# Editing a minibinder against a mycobacterial haemophore

Our target is the haemophore haem-binding domain-containing protein of Mycobacteroides abscessus.

Target sequence: MQATNSALGIYFDKYPEANAVITDAYLQPESVGASNIRAYFAAHPQQDRELKDIMAPLDDKKRECRTV

Starting minibinder: SSEEEIEYLKELGKEIFRILDEAEEAKKKGNKKELKELIKQAKLLLKYAPWMVYSEPPDPGYEKKVEEFKKIKKEVLKRIEKLLNN

In silico complex, binder last:
Amino acid sequence: MQATNSALGIYFDKYPEANAVITDAYLQPESVGASNIRAYFAAHPQQDRELKDIMAPLDDKKRECRTV
Amino acid sequence: SSEEEIEYLKELGKEIFRILDEAEEAKKKGNKKELKELIKQAKLLLKYAPWMVYSEPPDPGYEKKVEEFKKIKKEVLKRIEKLLNN
Repeated sequence: MQATNSALGIYFDKYPEANAVITDAYLQPESVGASNIRAYFAAHPQQDRELKDIMAPLDDKKRECRTV
Repeated sequence: SSEEEIEYLKELGKEIFRILDEAEEAKKKGNKKELKELIKQAKLLLKYAPWMVYSEPPDPGYEKKVEEFKKIKKEVLKRIEKLLNN
């Protein structure tokens, strides 16, 4: 967990726009925040992949349900 | 799937709450440096939740996933506010 938190800090320092879109969603209606987050990460697949990789140890259960 | 992610959200919430429990202990001891660091860690880990919930299109269970996130977010932000204002 500590290594994951350190990597998250580095990630959001590297990608301040990703940090902004996520934190702005706290202040917006759900549908607006969700649309903005989805659009941002769809436009930035490398940033999306990096975040998935950082959280992979925590997300092992999510990966168990991969479809062929 | 959203249904599987609800379990991840609950586990994520438990870990954030554990961090906030430690922050409350640090505050009782007057350890302001540790208090600030633990709040920072809780905020960082919370940022994973909206990405997980919203980055993929809705599927069956999506509304329950959103409700679980809102519940976790509300509680985490409330506890952080208490730590900073007391």

All the structures are computer models, and every effect on binding is predicted from them rather than measured.

## Leu12Ile, Leu44Phe and Tyr54Trp

We begin by grafting Leu12Ile, Leu44Phe and Tyr54Trp onto the starting design, which loosens its predicted grip. In the binder's second helix, Leu44 originally rests on target Gly9, and Tyr54 on target Glu30, Ala34 and Ile37. Leu12, in the first helix, has no steady partner. The variant cannot be placed reliably, so crowding by the larger side chains is only a guess. The start remains our reference, meaning the best design so far.

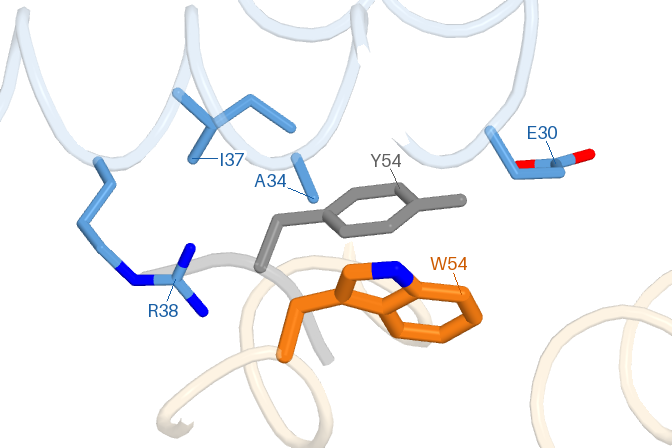
Tyr54Trp, with the old side chain gray, the new one orange, and target Glu30, Ala34, Ile37 and Arg38 blue. These views use one predicted model apiece and draw its polar contacts as dashes; the text goes by what most predictions agree on, which may be fewer bonds.

## Tyr8Trp and Tyr48Leu

Swapped into the reference, Tyr8Trp and Tyr48Leu boost predicted binding. In the first helix, position 8 trades contacts with target Asp59 and Lys62 for Met55 and Leu58. In the second, position 48 moves from target Met55 to Leu8 and Leu51. Both new side chains meet nonpolar partners, which suggests better burial of a greasy patch. We carry both forward.

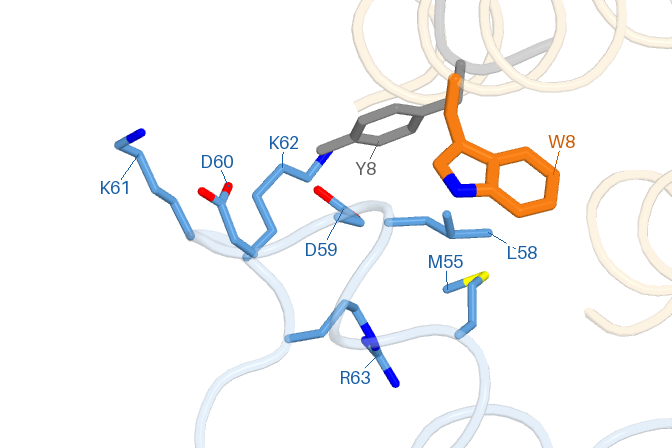
Tyr8Trp beside target Met55, Leu58, Asp59 and Lys62.

## Gln41Tyr, Lys47Tyr, Trp51Lys and Ser55Glu

Compared with the reference, Gln41Tyr, Lys47Tyr, Trp51Lys and Ser55Glu are predicted to reduce affinity sharply. All four replace second-helix residues that touch the target. Binder Trp51 nestles among target Phe41, Leu51, Lys52 and Met55, and binder Ser55 also meets Phe41. Putting charges into such a largely hydrophobic site is plausibly costly, but the variant has no dependable bound structure to check.

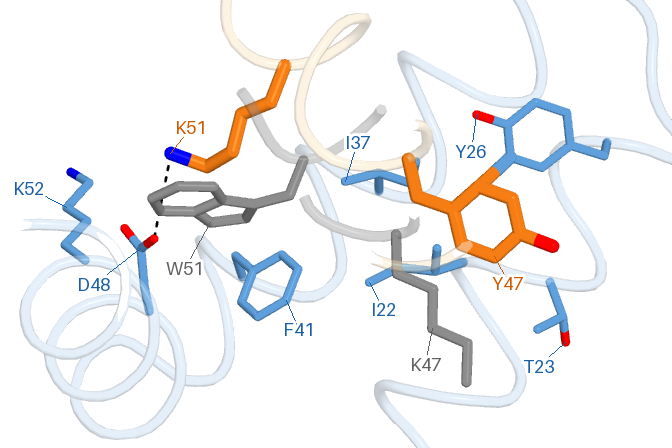
Trp51Lys and Lys47Tyr among target Ile22, Tyr26, Phe41, Asp48 and Lys52.

## Trp51Tyr, Met52Ser and Lys78Ser

Grafting Trp51Tyr, Met52Ser and Lys78Ser onto the reference improves its modelled grip. Tyr51 still lies against target Phe41, Leu51 and Met55, and hydrogen-bonds to Lys52 as well as Asp48. A ring tipped with a hydroxyl seems to suit this mixed site. Binder Ser52 gives up target Met55, while position 78, in the third helix, has no steady partner either way. We keep all three.

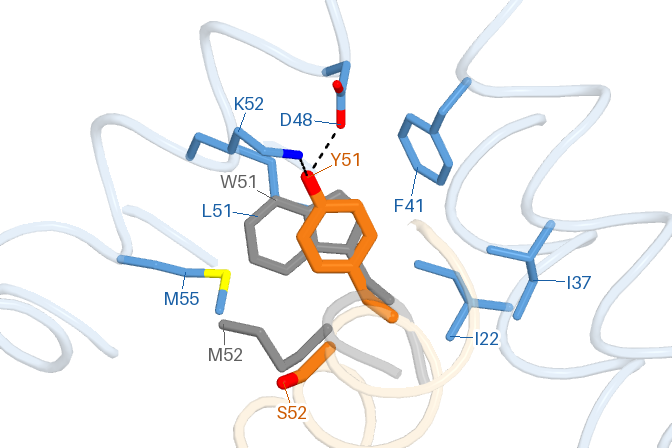
Trp51Tyr and Met52Ser near target Phe41, Asp48, Lys52 and Met55.

## Glu4Asp, Lys47Arg, Tyr54Gln and Glu56Asn

Swapping in Glu4Asp, Lys47Arg, Tyr54Gln and Glu56Asn severely impairs predicted binding. Arg47 keeps the lysine's partners, but Gln54 leaves target Glu30, Ala34 and Ile37 for Arg38. The binder also loses salt bridges from first-helix Glu4 to target Arg63, and from loop residue Glu56 to target Lys52. Both the missing ring and the missing charge pairs could contribute.

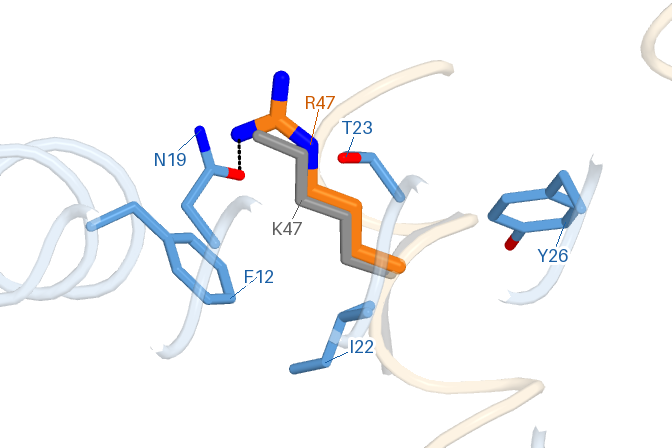
Lys47Arg beside target Phe12, Asn19, Ile22 and Thr23.

## Pro50Ala and Lys73Arg

Pro50Ala and Lys73Arg are predicted to enhance affinity over the reference. Pro50 sits against target Tyr26, whereas alanine only brushes it and Ile22. In the third helix, Arg73 stays on target Tyr26 without the lysine's hydrogen bond to its backbone. These contacts hardly explain a gain, though removing a proline may steady the binder's second helix. Both edits stay.

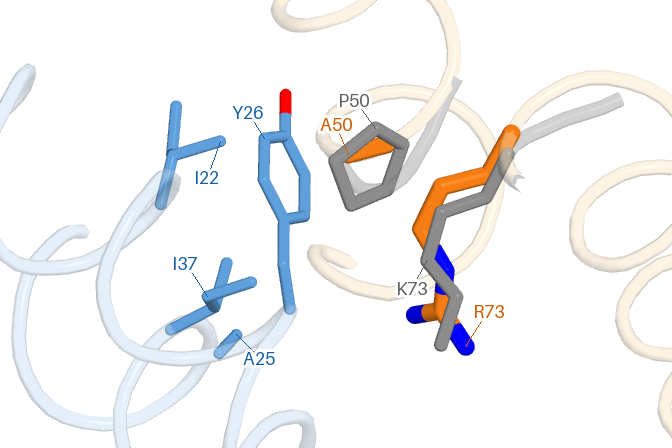
Pro50Ala and Lys73Arg near target Ile22, Ala25, Tyr26 and Ile37.

## Ala50Ile, Glu56Ile and Phe69Leu

Adding Ala50Ile, Glu56Ile and Phe69Leu loosens the reference's computed grip. Ile50 makes fuller contact with target Ile22 and Tyr26, but Ile56 cannot form the salt bridge to target Lys52. Third-helix position 69 also loses its light touch on target Tyr26. Those losses may outweigh the added contact, or bulk at position 50 may itself be unwelcome.

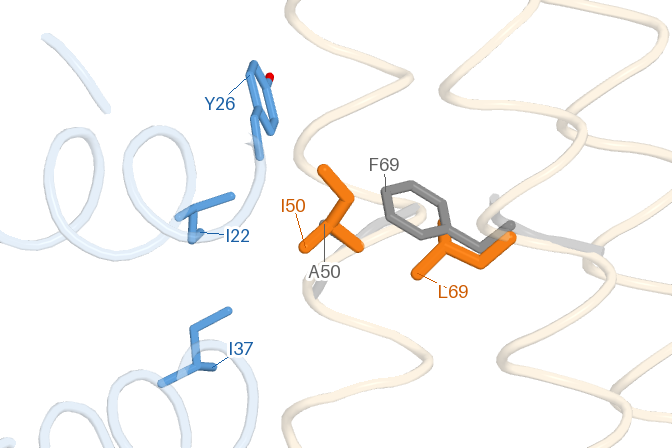
Ala50Ile and Phe69Leu around target Ile22, Tyr26 and Ile37.

## Leu12Ile, Gly61Ala and Lys70Tyr

Swapped into the reference, Leu12Ile, Gly61Ala and Lys70Tyr boost modelled binding. In the third helix, Tyr70 keeps the lysine's contact with target Glu30 and adds a hydrogen bond to its backbone. Ile12 grazes target Met1 and Leu58. Ala61 has no steady partner, although alanine generally favors a helix more than glycine does. The new bond may help, but we cannot separate the edits, and all three go forward.

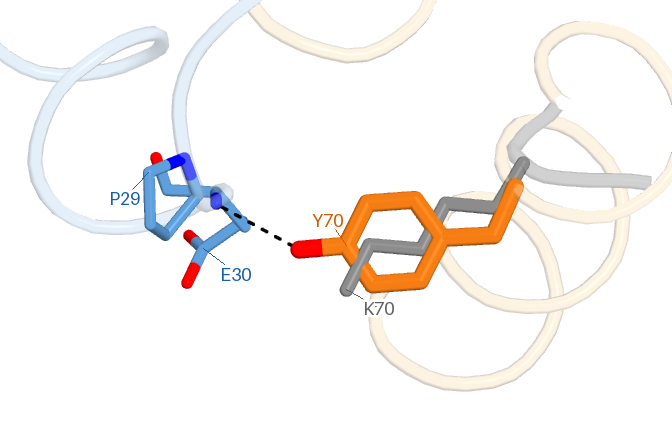
Lys70Tyr beside target Pro29 and Glu30.

## Trp8Leu, Tyr54Leu and Glu63Asp

Against the reference, Trp8Leu, Tyr54Leu and Glu63Asp are expected to reduce affinity. Leu8 holds target Leu58 but lets go of Met55 and Lys62. Leu54 holds target Ala34 and Ile37 but releases Glu30 and Gly33. Third-helix position 63 makes no steady contact before or after. Being hydrophobic is apparently not enough, since leucine covers less surface than either ring.

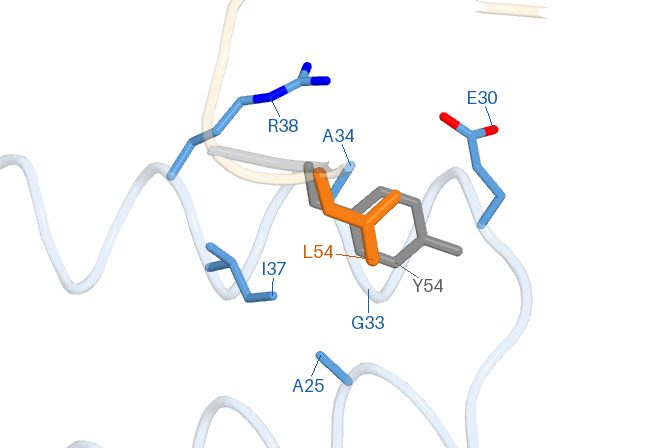
Tyr54Leu against target Glu30, Gly33, Ala34 and Ile37.

## Glu15Ile, Leu44Asn, Leu45Tyr and Leu48Met

Grafting on Glu15Ile, Leu44Asn, Leu45Tyr and Leu48Met leaves the predicted grip about unchanged. First-helix Ile15 still meets target Met1. In the second helix, Tyr45 gains hydrogen bonds to the backbone of target Met1 and Asn5, Met48 reaches target Leu58, and Asn44 drops target Gly9. Binder Lys40 also pairs with target Asp13. The new contacts bring no clear net benefit, so the reference stands.

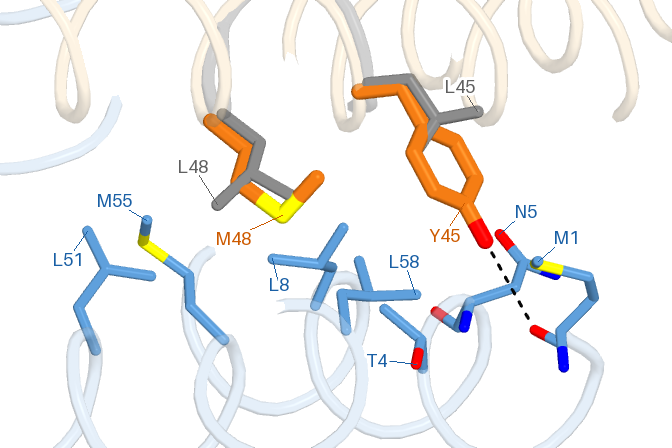
Leu45Tyr and Leu48Met among target Met1, Asn5, Leu8, Met55 and Leu58.

## Ala50Val, Tyr54Phe, Tyr62Arg and Tyr70Phe

Swapping in Ala50Val, Tyr54Phe, Tyr62Arg and Tyr70Phe greatly impairs computed binding. Val50 presses more fully on target Ile22 and Tyr26, while Phe54 touches only target Ser31 and Ala34. In the third helix, position 62 loses its hydrogen bonds to target Glu30 and Arg38, and position 70 loses its bond to the Glu30 backbone. Together, these tyrosines appear to maintain a valuable polar network.

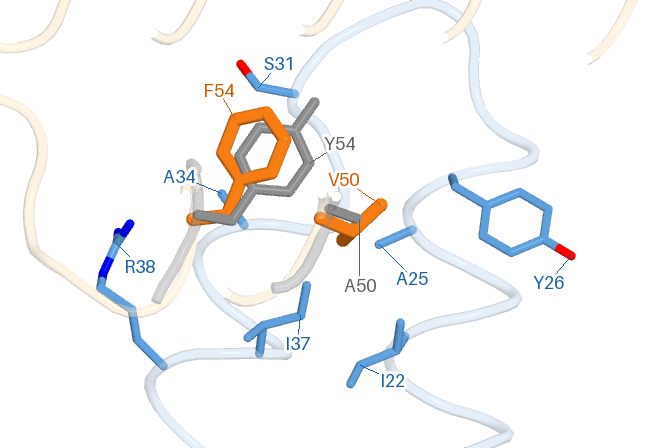
Tyr54Phe and Ala50Val near target Ile22, Tyr26, Ser31 and Ala34.

## Leu44Thr, Phe69Tyr and Tyr70Phe

Leu44Thr, Phe69Tyr and Tyr70Phe are predicted to lower affinity far below the reference's. Thr44 keeps target Leu8 and Phe12 but loses Gly9, and Tyr69 only skims target Tyr26. Phe70 still touches target Glu30, with no hydroxyl to offer its backbone. Tyr70Phe is shared with the previous variant, which casts suspicion on it without isolating it.

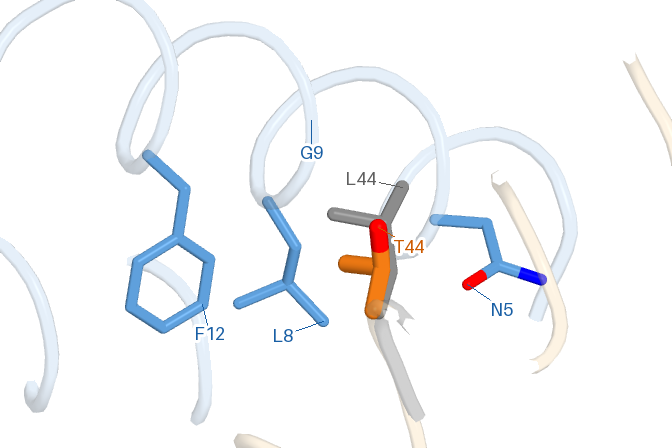
Leu44Thr beside target Asn5, Leu8, Gly9 and Phe12.

## Glu4Ala, Leu44Asn, Glu56Lys and Leu84Glu

Grafting Glu4Ala, Leu44Asn, Glu56Lys and Leu84Glu onto the reference improves its predicted grip. Asn44 retains target Leu8 and Phe12, Ala4 makes only glancing contact, and third-helix Glu84 has no steady partner. Elsewhere, binder Lys40 gains a salt bridge to target Asp13, and binder Ser52 meets target Met55.

Notice, though, that the same bridge appears in earlier variants that do not improve. Binder Lys56 also gives up the salt bridge to target Lys52 and sits near the positive charges of target Lys62 and Arg63. The contacts do not fully explain this gain, and we keep all four edits.

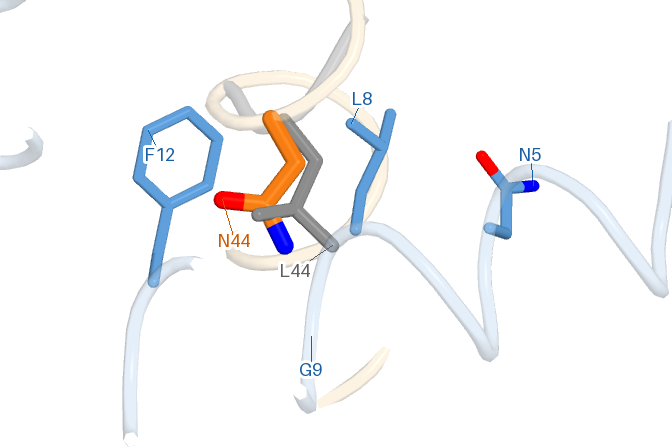
Leu44Asn beside target Asn5, Leu8, Gly9 and Phe12.

## Asn44Gln, Lys47Arg and Phe69Ile

Swapped into the reference, Asn44Gln, Lys47Arg and Phe69Ile impair predicted binding. Gln44 hydrogen-bonds to the backbone of target Asn5 but leaves Phe12. Arg47 keeps the bond to target Asn19, yet both it and binder Ile69 lose touch with target Tyr26. Covering less of these aromatic rings may be the cost.

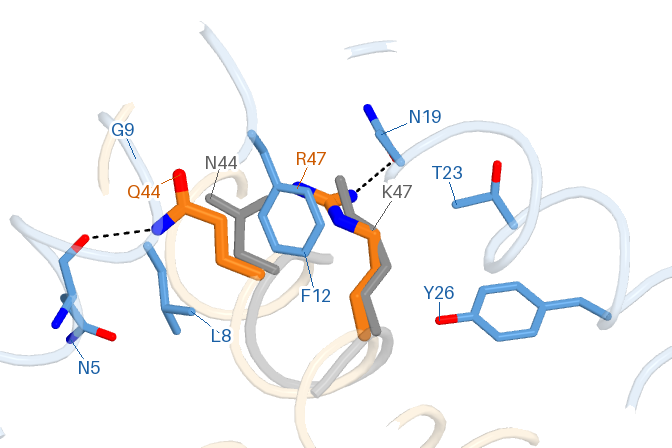
Lys47Arg and Asn44Gln near target Asn5, Phe12, Asn19 and Tyr26.

## Ala4Ile, Lys47Asn and Pro58Ile

Compared with the reference, Ala4Ile, Lys47Asn and Pro58Ile are expected to reduce affinity. Ile4 stays peripheral, and loop position 58 loses a faint contact with target Arg38. Asn47 hydrogen-bonds to target Thr23 as well as Asn19 but no longer reaches Tyr26. An extra bond may not make up for lysine's long carbon chain, and losing the proline could also loosen the loop.

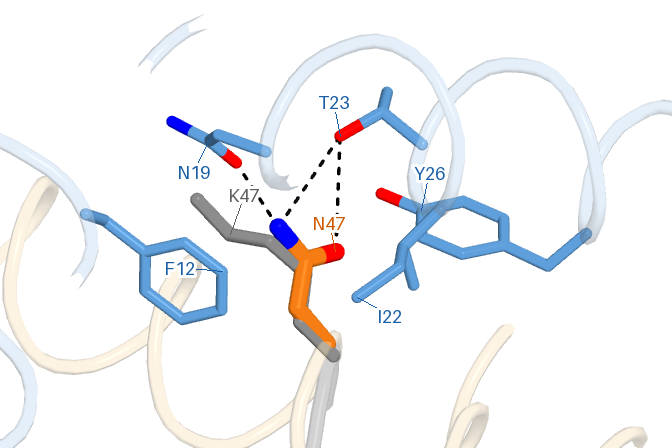
Lys47Asn among target Asn19, Ile22, Thr23 and Tyr26.

## Lys40Gln and Tyr54Met

Adding Lys40Gln and Tyr54Met greatly loosens the reference's modelled grip. In the second helix, neutral Gln40 forfeits the salt bridge to target Asp13. Met54 keeps target Ala34 and Ile37 but loses Glu30 and Gly33, and binder Tyr70 loses its hydrogen bond too. A flexible chain seems a poor stand-in for the ring, though either edit could be costly.

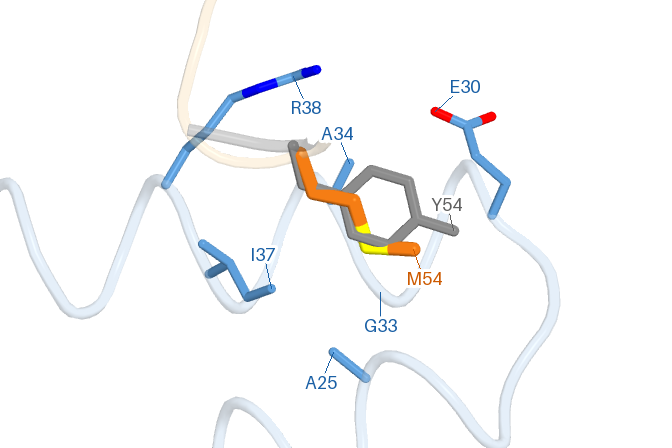
Tyr54Met against target Glu30, Gly33, Ala34 and Ile37.

## Tyr54Glu and Ser55Val

Swapping in Tyr54Glu and Ser55Val severely impairs predicted binding. The new contacts look attractive: Glu54 forms a salt bridge with target Arg38 and a hydrogen bond with Tyr26, while Val55 meets target Phe41. But position 54 again leaves target Glu30 and Gly33, and binder Tyr70 again loses its bond. The gains probably cannot repay those losses and the cost of stripping water from a carboxylate.

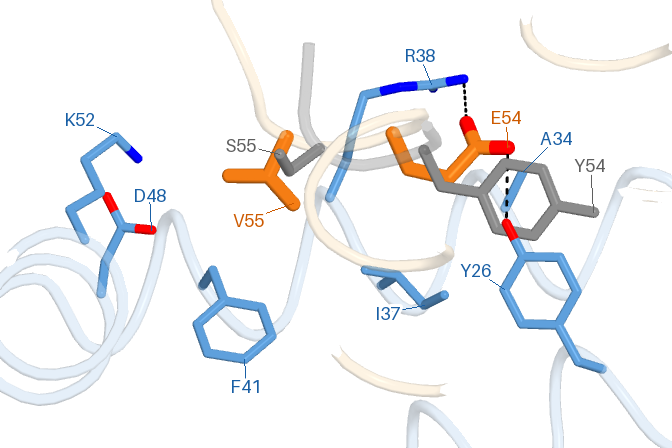
Tyr54Glu and Ser55Val near target Tyr26, Ile37, Arg38 and Phe41.

## Ala4Val, Lys40Tyr and Leu46Ala

Relative to the reference, Ala4Val, Lys40Tyr and Leu46Ala are predicted to reduce affinity steeply. Val4 merely grazes target Lys62, and Tyr40 exchanges the salt bridge to target Asp13 for contact with Gly9. Second-helix Ala46 still meets target Tyr26, but with a much smaller side chain, and binder Lys47 slips off that ring. The lost charge pair and thinner hydrophobic cover are both plausible causes.

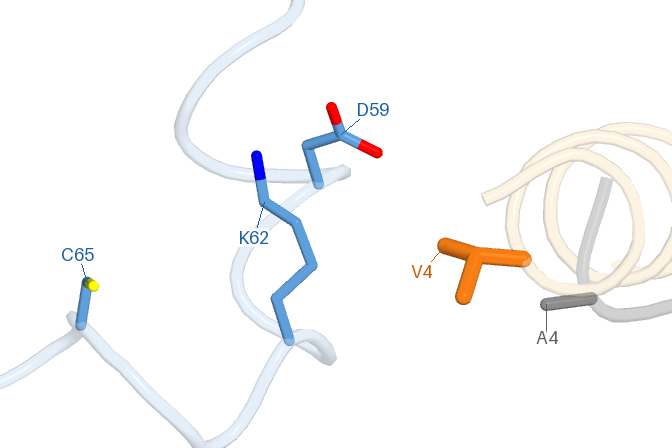
Ala4Val near target Asp59, Lys62 and Cys65.

## Glu15Ile and Lys47Thr

Grafting Glu15Ile and Lys47Thr onto the reference loosens its computed grip. Ile15 touches target Met1, as the glutamate does. Thr47 retains target Phe12 and Ile22 but loses Tyr26 and the hydrogen bond to Asn19. Threonine's short reach is the likelier explanation, though neither edit is tested alone.

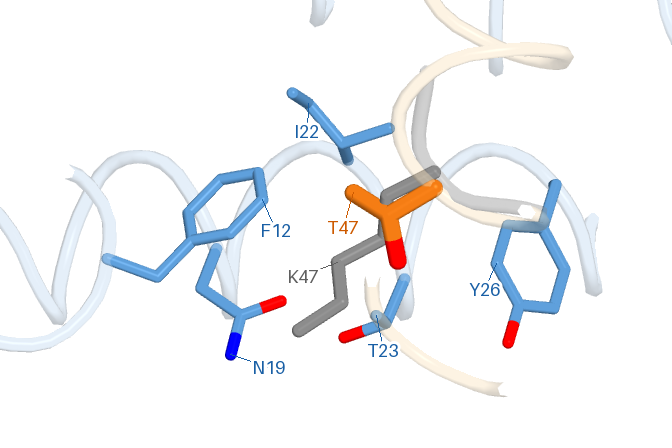
Lys47Thr beside target Phe12, Asn19, Ile22 and Tyr26.

## What this target wants from a binder

Our best design is the reference established by Glu4Ala, Leu44Asn, Glu56Lys and Leu84Glu. It also carries Tyr8Trp, Leu12Ile, Tyr48Leu, Pro50Ala, Trp51Tyr, Met52Ser, Gly61Ala, Lys70Tyr, Lys73Arg and Lys78Ser. It is predicted to bind far better than the start, with a confidently modelled interface.

Final sequence: SSEAEIEWLKEIGKEIFRILDEAEEAKKKGNKKELKELIKQAKNLLKLAAYSVYSKPPDPAYEKKVEEFYKIRKEVLSRIEKLENN

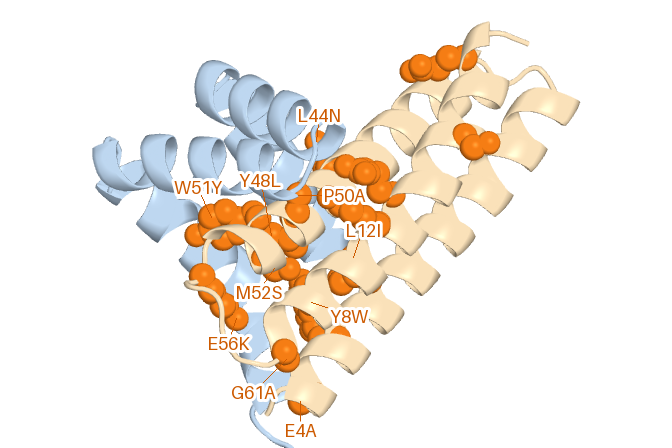
The final complex, with the target pale blue, the binder pale orange, and side chains that differ from the start as orange spheres.

Because the edits come in groups, our lessons about single positions are inferences. The predictions favor an interface centered on the binder's second helix. There, Tyr51 offers a ring to target Phe41, Leu51 and Met55, with hydrogen bonds to Asp48 and Lys52. Binder Tyr54 covers target Glu30, Gly33, Ala34 and Ile37, and binder Lys47 stretches across target Phe12, Ile22 and Tyr26 while bonding to Asn19. Every variant that replaces Tyr54 or Lys47 is predicted to bind less well.

Around that center, the predictions favor a broad aromatic at binder position 8 and an aliphatic chain at 48, covering target Leu8, Met55 and Leu58 between them. They also favor hydrogen-bonding tyrosines at 62 and 70 for target Glu30, leucine at 46 and phenylalanine at 69 for target Tyr26, and lysine at 40 for target Asp13.

They argue against branched side chains at binder position 50, charges at 51 and 55, and removing the tyrosine hydroxyls around target Glu30. Above all, they favor keeping broad contact from the anchoring side chains, even when a replacement offers a new hydrogen bond or salt bridge.